Nanobody variants against tubulin-specific chaperone A

A lone phenylalanine stood among the mostly polar residues of a helical site on the target, tubulin-specific chaperone A from Teratosphaeriaceae. The binder was a nanobody of 122 residues. All structures and outcomes here were computed from predicted interfaces, and none was measured.

Target sequence: MLRPPSSTPRTQGLRPLVHRIVKAKEMAPGKQSKVHALIAKAKARFAAKKRENNLAQQATDLIFVAHSINDQIQKAIVEAQNLVVSARDNPHPTDPPPRDPLFSPPKDAPLAGSERRRLAYNAVVDRYRSVQDNMRVLQERVTSFQEDVKKLKAVHVPAKKMRKVDHDVEALENACGNMDVAMLKLAAEIGEAKRAAT

Starting nanobody: QVQLVESGGGLVQPGGSLRLSCAASGFTSDDYTMGWYRQAPGKQRELVARFSTYSKNLYADSVKGRFTISGDNAKNTVYLQMNSLKPEDTAVYYCNAFELGGGGFFSFKTYWGQGTQVTVSS

In silico complex, binder last:
Amino acid sequence: MLRPPSSTPRTQGLRPLVHRIVKAKEMAPGKQSKVHALIAKAKARFAAKKRENNLAQQATDLIFVAHSINDQIQKAIVEAQNLVVSARDNPHPTDPPPRDPLFSPPKDAPLAGSERRRLAYNAVVDRYRSVQDNMRVLQERVTSFQEDVKKLKAVHVPAKKMRKVDHDVEALENACGNMDVAMLKLAAEIGEAKRAAT
Amino acid sequence: QVQLVESGGGLVQPGGSLRLSCAASGFTSDDYTMGWYRQAPGKQRELVARFSTYSKNLYADSVKGRFTISGDNAKNTVYLQMNSLKPEDTAVYYCNAFELGGGGFFSFKTYWGQGTQVTVSS
């Protein structure tokens, strides 16, 4: 998720503004009004650049999170499918026969096959729940990102930067749709695994 | 201690090829993904490719069809095959790993290698 420290020094853009504010207080009212207008324009330009940089980073971060979550969905699908295959190949996993009550079993005896299968199924369900939580958080962040994009479009930005932002929005929408489809498949595979392994 | 070690960078003529490698160690689980970023002088670091074991790999539009990411999970290693190299591919290439922790976004960890220089010049 996190990227290395940015090499973009955004705080350097504020030093000339501070000097202009000080000089504005020492000037005649008409010239002070012109200096205030210049400061406001510079502040607005700095804020717009900061928002552009933040949106580019948000898009990158969200795309990585979406890719990572989708990989976990696919992993869970494979795990569920493996349980179904295992259950079809060994429908009656061997449990140890009942032991003589006067004989103590070895302490390190392996788990029964039915118990191992149940534990594997529970692990897939746990991964499904974790993915659901991550997707909910991702959707909240994508919604917030889309709102920030709408705010940026309400102010002037270069057309070149809007094309990249539009591309990133489309990429995120596609990634979210693909995850929704994958979750439907995962839910179906978990259902098959439940019937096969429990 | 997680470590990412890149290799394979160098100087190459336009149209040439290079293969980058990144070996990972120190992860305590298999819930991580790896990829490549690059940073040219005066530019922001950008995604190049991200490897996925269970789904489609991700590529930047500028490298699609020319670069191929692949992985060897037994060696915890990813590779970037770079073909048809152009001067605009000149950058420091960084290996990256993204580890899923418990608890969603707040637990995610990222790791970076030291970088390997790729220079495409006549």
């Amino acid at each position: 998720m996190l990227r290395p420290p940015s090499s973009t020094p955004r705080t350097q853009g504020l030093r000339p503004l501070v000097h202009r504010i000080v000089k504005a207080k020492e000037m005649a009212p008409g010239k002070q009004s012109k200096v205030h207008a210049l400061i406001a324009k510079a502040k607005a330009r700095f804020a717009a650049k900061k928002r552009e940089n933040n949106l580019a980073q948000q898009a990158t971060d969200l795309i990585f999170v979406a890719h990572s979550i989708n990989d976990q969905i696919q992993k869970a699908i494979v795990e569920a499918q493996n349980l179904v295959v295992s259950a079809r190949d060994n429908p009656h996993p061997t449990d140890p026969p009942p032991r003589d009550p006067l004989f103590s079993p070895p302490k390190d005896a392996p788990l029964a096959g039915s118990e191992r299968r149940r534990l594997a199924y529970n692990a897939v369900v746990d991964r499904y729940r974790s993915v659901q939580d991550n997707m909910r958080v991702l959707q909240e962040r994508v919604t917030s990102f889309q709102e920030d994009v709408k705010k940026l479009k309400a102010v002037h930005v270069p057309a070149k930067k809007m094309r990249k932002v539009d591309h990133d929005v489309e990429a995120l929408e596609n990634a979210c749709g693909n995850m929704d489809v994958a979750m439907l498949k995962l839910a179906a595979e978990i259902g098959e695994a439940k019937r096969a392994a429990t | 201690q997680v470590q990412l070690v890149e290799s394979g960078g160098g100087l190459v003529q336009p149209g040439g090829s290079l293969r980058l490698s990144c070996a990972a160690s120190g992860f305590t689980s298999d819930d991580y993904t790896m990829g490549w970023y690059r940073q040219a002088p005066g530019k922001q670091r950008e995604l190049v490719a991200r490897f996925s074991t269970y789904s489609k790999n991700l590529y930047a539009d500028s490298v699609k069809g020319r670069f191929t990411i692949s992985g060897d999970n037994a060696k915890n290693t990813v590779y970037l095959q770079m073909n048809s190299l152009k001067p605009e591919d000149t950058a420091v290439y960084y290996c990256n790993a993204f580890e899923l922790g418990g608890g969603g976004f707040f637990s995610f960890k990222t790791y970076w290698g030291q970088g390997t220089q790729v220079t495409v010049s006549s």

Residues were numbered sequentially along each chain, without an antibody numbering scheme. Each variant was made from the working design, meaning the best one up to that point.

1. Binder Asn57 in the CDR2 loop was changed to Ile, and Phe98 in the CDR3 loop to Leu. Neither had assignable contacts, because the starting design could not be placed reliably on the target. The predicted interface was likely worse than that of the start, which remained the working design. The variant had no reliable placement either, so contacts could not explain the result.

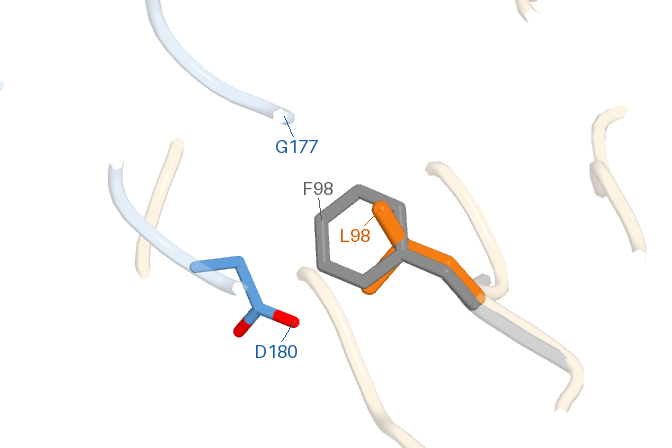
Binder Phe98 to Leu, with the old binder overlaid on the new pose, the old side chain gray, the new one orange, and target Gly177 and Asp180 blue. Throughout, dashed lines are the polar contacts of just the one model drawn; the text follows the consensus of the predictions, so the two can differ.

2. Binder Thr53 in CDR2 was changed to Lys, and Phe108 in CDR3 to Tyr, again with no earlier contacts to compare. With these changes, predicted affinity increased, and the variant became the working design. The nanobody now had a defined position, with Tyr108 against target Val65 and Lys53 just grazing target Asp71. Tyrosine's added hydroxyl or lysine's positive charge near an acid may have helped, but neither change was tested alone.

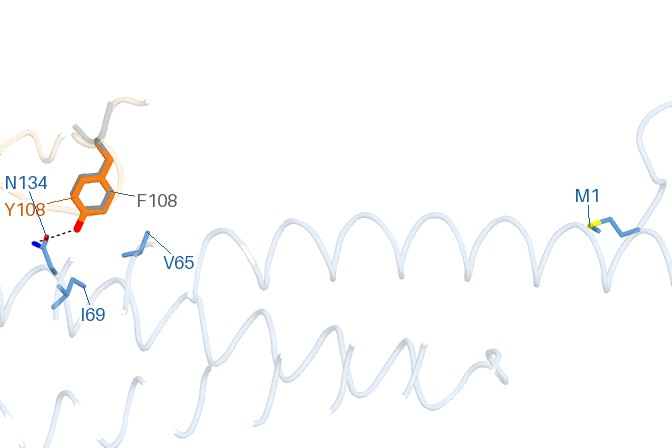
Binder Phe108 to Tyr, with target Met1, Val65, Ile69 and Asn134.

3. Binder Phe51 in CDR2, which only brushed target His67, was changed to Asn. With this change applied, modelled binding was roughly maintained, and the working design kept Phe51. Asn51 made no lasting contact with the target, suggesting that the ring had contributed little to the interface.

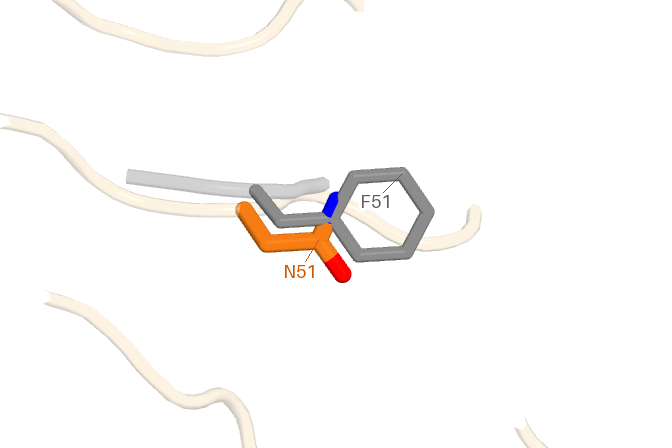
Binder Phe51 to Asn, with no target residue near enough to be drawn.

4. Binder Tyr54 in CDR2 was changed to Val. The tyrosine had lain against target Asp71, Gln74 and Lys75, with its backbone hydrogen-bonded to Asp71. The variant lost much of its predicted affinity and was set aside. It no longer docked convincingly, perhaps because a short, branched side chain could not cover the stretch of helix that the ring had spanned.

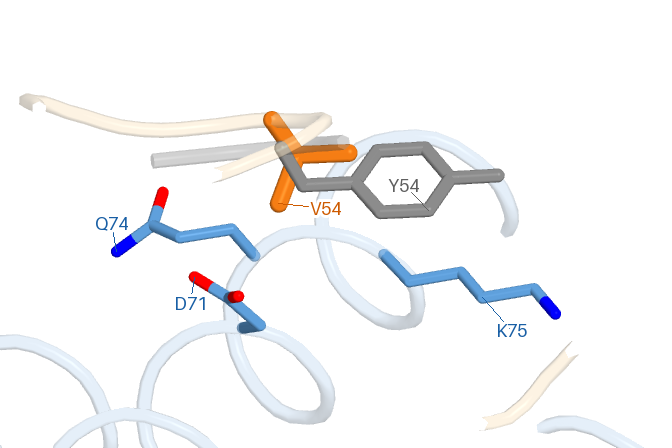
Binder Tyr54 to Val, with target Asp71, Gln74 and Lys75.

5. Binder Lys56 in CDR2 was changed to His, and Phe105 in CDR3 to Leu. The lysine's backbone had hydrogen-bonded to target His67, and the phenylalanine had rested on target Val137 and Arg141. After these changes, computed affinity was about level with the working design, and neither was kept. His56 preserved the backbone bond, while Leu105 met target Ile69 and Asn134 and bonded to the latter through its backbone. Elsewhere, binder Arg50 gained contact with target His67 and binder Ser55 a hydrogen bond to target Asn70, but binder Tyr108 left target Val65. The gains and losses may have cancelled.

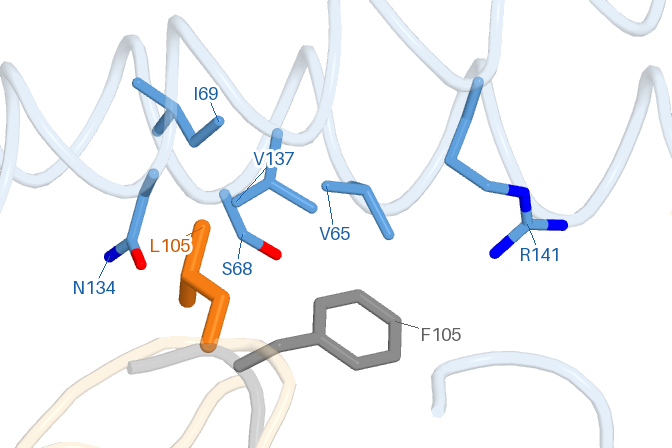
Binder Phe105 to Leu, with target residues including Ile69, Asn134, Val137 and Arg141.

6. Binder Arg50 in CDR2, which leaned on target Phe64, was changed to Gln. The predicted interface was far better than that of the working design, and the change was carried forward. Gln50 still lay against Phe64 and added hydrogen bonds to that residue's backbone and to target Ser68. The shorter, neutral amide probably matched these polar groups better than arginine had. This apparently outweighed the loss of binder Ser52's hydrogen bond to target Asp71 and of binder Phe105's contact with target Val137.

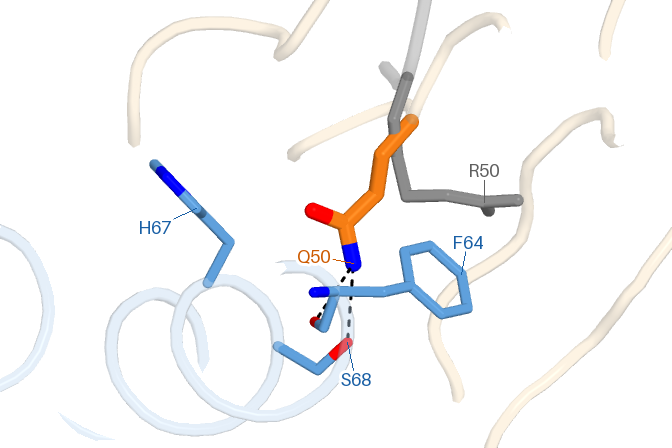
Binder Arg50 to Gln, with target Phe64, His67 and Ser68.

7. Binder Tyr54, still touching target Asp71, Gln74 and Lys75, was changed to Glu. With glutamate there, expected affinity fell sharply, and Tyr54 stayed. No dependable binding position emerged. Losing the ring was a likely cause, as with valine, and repulsion from Asp71 may have added to it despite the positive Lys75 nearby.

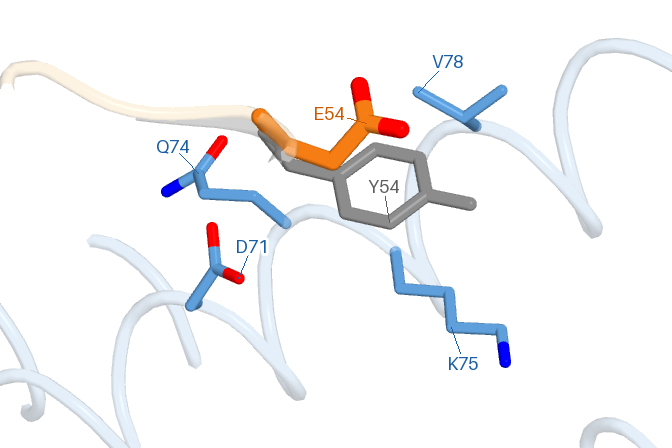
Binder Tyr54 to Glu, overlaid on the earlier pose, with target Asp71, Gln74, Lys75 and Val78.

8. Binder Ser55 in CDR2 was changed to Ala. The serine had hydrogen-bonded to target Asp71 through both backbone and side chain. With alanine in place, binding was predicted to be about maintained, and the working design kept Ser55. Ala55 held only the backbone bond, so the hydroxyl seemed dispensable.

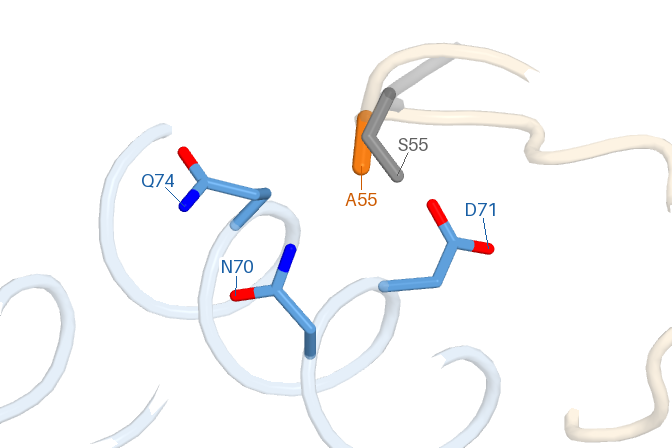
Binder Ser55 to Ala, with target Asn70, Asp71 and Gln74.

9. Binder Ser55, with the same bonds to target Asp71, was changed to Lys. This variant lost a great deal of computed affinity and was dropped. It could not be placed with confidence. Although lysine can pair with aspartate, its long side chain may not have fitted where the loop's backbone came so close to the helix.

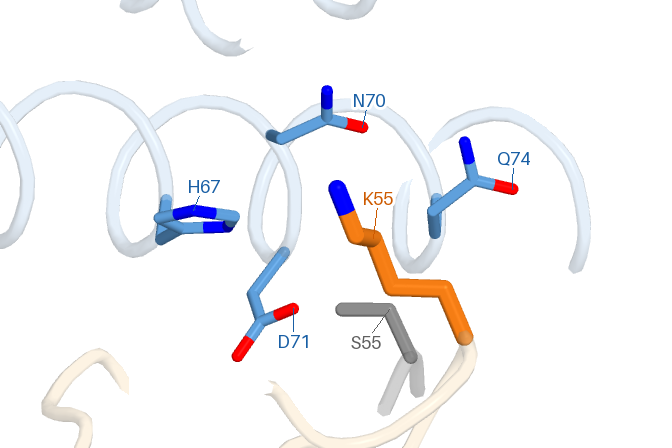
Binder Ser55 to Lys, with target His67, Asn70, Asp71 and Gln74.

10. Binder Tyr54, lying across target Asp71, Gln74 and Lys75, was changed to Ile. Afterward, the binder showed a large predicted loss in affinity relative to the working design, which was retained. The complex had no settled arrangement. Taken with valine and glutamate, this suggested that the position needed tyrosine's broad, flat shape and that hydrophobicity alone was insufficient.

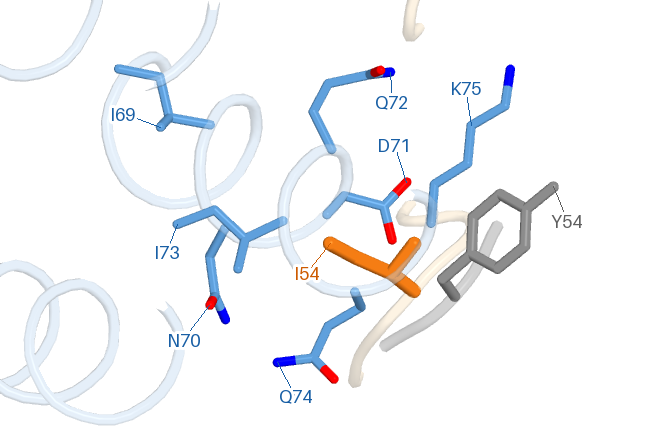
Binder Tyr54 to Ile, overlaid on the earlier pose, with target Ile69 through Lys75.

11. Binder Gly102 in CDR3, which had no consistent target contact, was changed to Tyr. The modelled interface was likely equal to that of the working design, so Gly102 remained. The new ring only skimmed target Asp126 and Ser130, probably finding room at the edge of the site but little surface to bury.

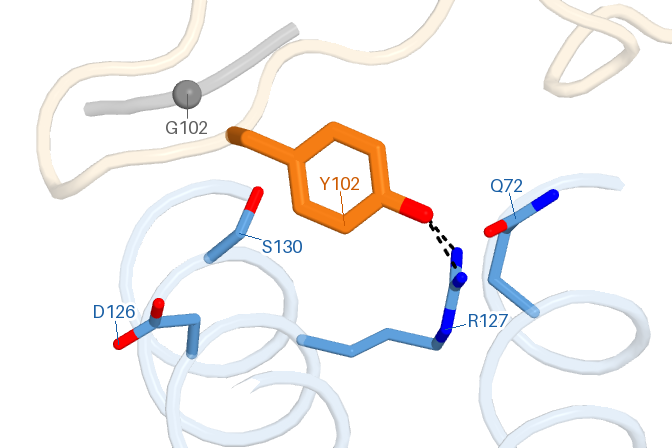
Binder Gly102 to Tyr, with target Gln72, Asp126, Arg127 and Ser130.

12. Binder Leu58 in CDR2 and Phe98 in CDR3 were both changed to Asp. The leucine had contacted target His67, and the phenylalanine target Phe64 and Val65. With this pair, predicted affinity decreased steeply, and both changes were discarded. The nanobody lost its defined position. Burying charges against a largely nonpolar patch was probably costly, though the effect could not be assigned to either change alone.

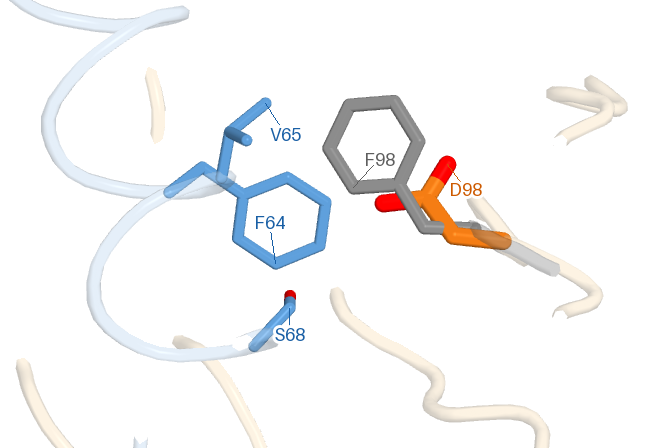
Binder Phe98 to Asp, overlaid on the earlier pose, with target Phe64, Val65 and Ser68.

13. Binder Ser107 in CDR3, in faint contact with target Asn134, was changed to Asp. With the change applied, modelled binding held about steady, and Ser107 was kept. Asp107 found no stable partner on the target, and its charge presumably stayed in solvent at little cost.

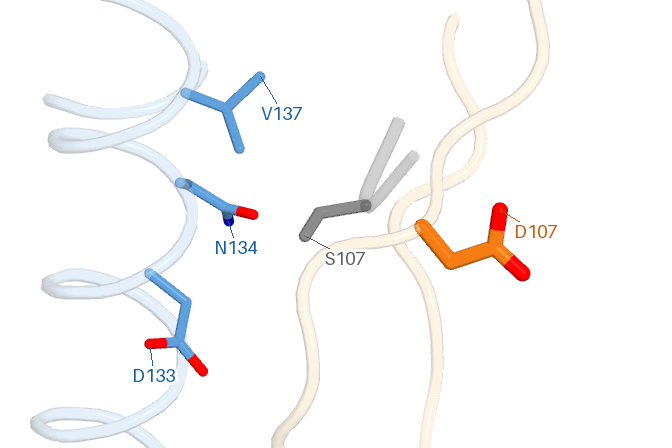
Binder Ser107 to Asp, with target Asp133, Asn134 and Val137.

14. Binder Phe98, seated against target Phe64 and Val65, was changed to Val. The variant gained predicted affinity and became the working design. Val98 kept both contacts, while binder Thr33 reached target Phe64 and binder Tyr37 hydrogen-bonded to the backbone of target Thr60. A smaller nonpolar side chain may have let these neighbors settle closer. Leucine, also smaller than phenylalanine, had been part of the poorer variant 1, but it came with another change and in a design that lacked a defined position.

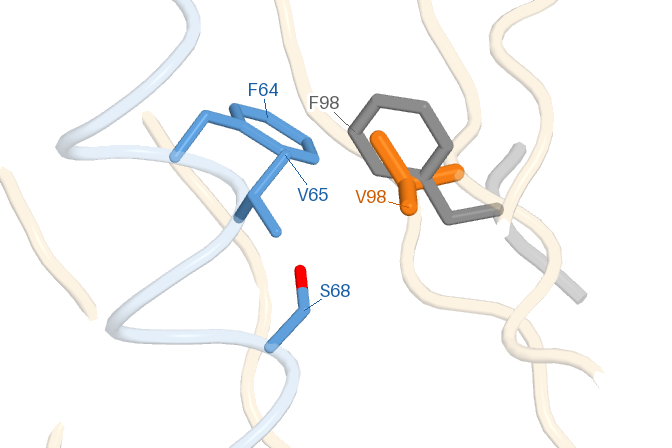
Binder Phe98 to Val, with target Phe64, Val65 and Ser68.

15. Binder Ser55, still bonded to target Asp71 by backbone and hydroxyl, was changed to Thr. After the change, computed affinity was roughly on a par with the working design, which kept Ser55. Thr55 preserved both bonds and added contact with target Asn70 and Gln74, and binder Phe106 met target Val137. The contacts gained by binder Thr33 and Tyr37 in the previous variant disappeared, possibly offsetting these additions.

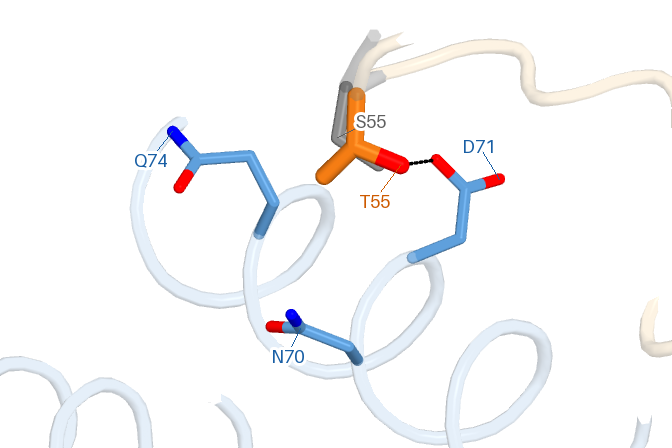
Binder Ser55 to Thr, with target Asn70, Asp71 and Gln74.

The best design overall was variant 14, which carried Arg50 to Gln, Thr53 to Lys, Phe98 to Val and Phe108 to Tyr. Its interface was modelled with confidence and was predicted to be far better than that of the start.

Final nanobody: QVQLVESGGGLVQPGGSLRLSCAASGFTSDDYTMGWYRQAPGKQRELVAQFSKYSKNLYADSVKGRFTISGDNAKNTVYLQMNSLKPEDTAVYYCNAVELGGGGFFSYKTYWGQGTQVTVSS

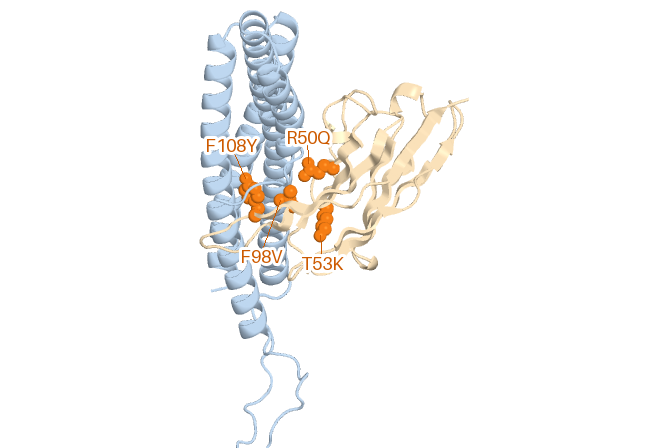
The whole final complex, with the target pale blue, the binder pale orange and the side chains that differ from the start as orange spheres.

The predictions favored a binder that surrounded target Phe64 and followed its helix to Lys75. Binder Thr33, Tyr37, Leu47, Gln50, Asn96 and Val98 enclosed the phenylalanine, and the backbone of binder residues 53 to 55 hydrogen-bonded to target Asp71. Binder Asp30 and Asp31, which were never varied, formed salt bridges with target Lys75. Binder Tyr108 spanned target Val65, Val137 and Arg141 and hydrogen-bonded to the arginine, although its contribution was never separated from that of binder Lys53.

On the binder, the clearest predicted preferences were for a neutral hydrogen-bonding amide at 50, tyrosine at 54, a small residue such as Ser, Ala or Thr at 55, and a compact nonpolar valine at 98. Positions 51, 102 and 107 tolerated the changes tried without benefit. The predictions argued against aliphatic or acidic replacements for Tyr54, a long charged side chain at 55, and aspartates placed together at 58 and 98.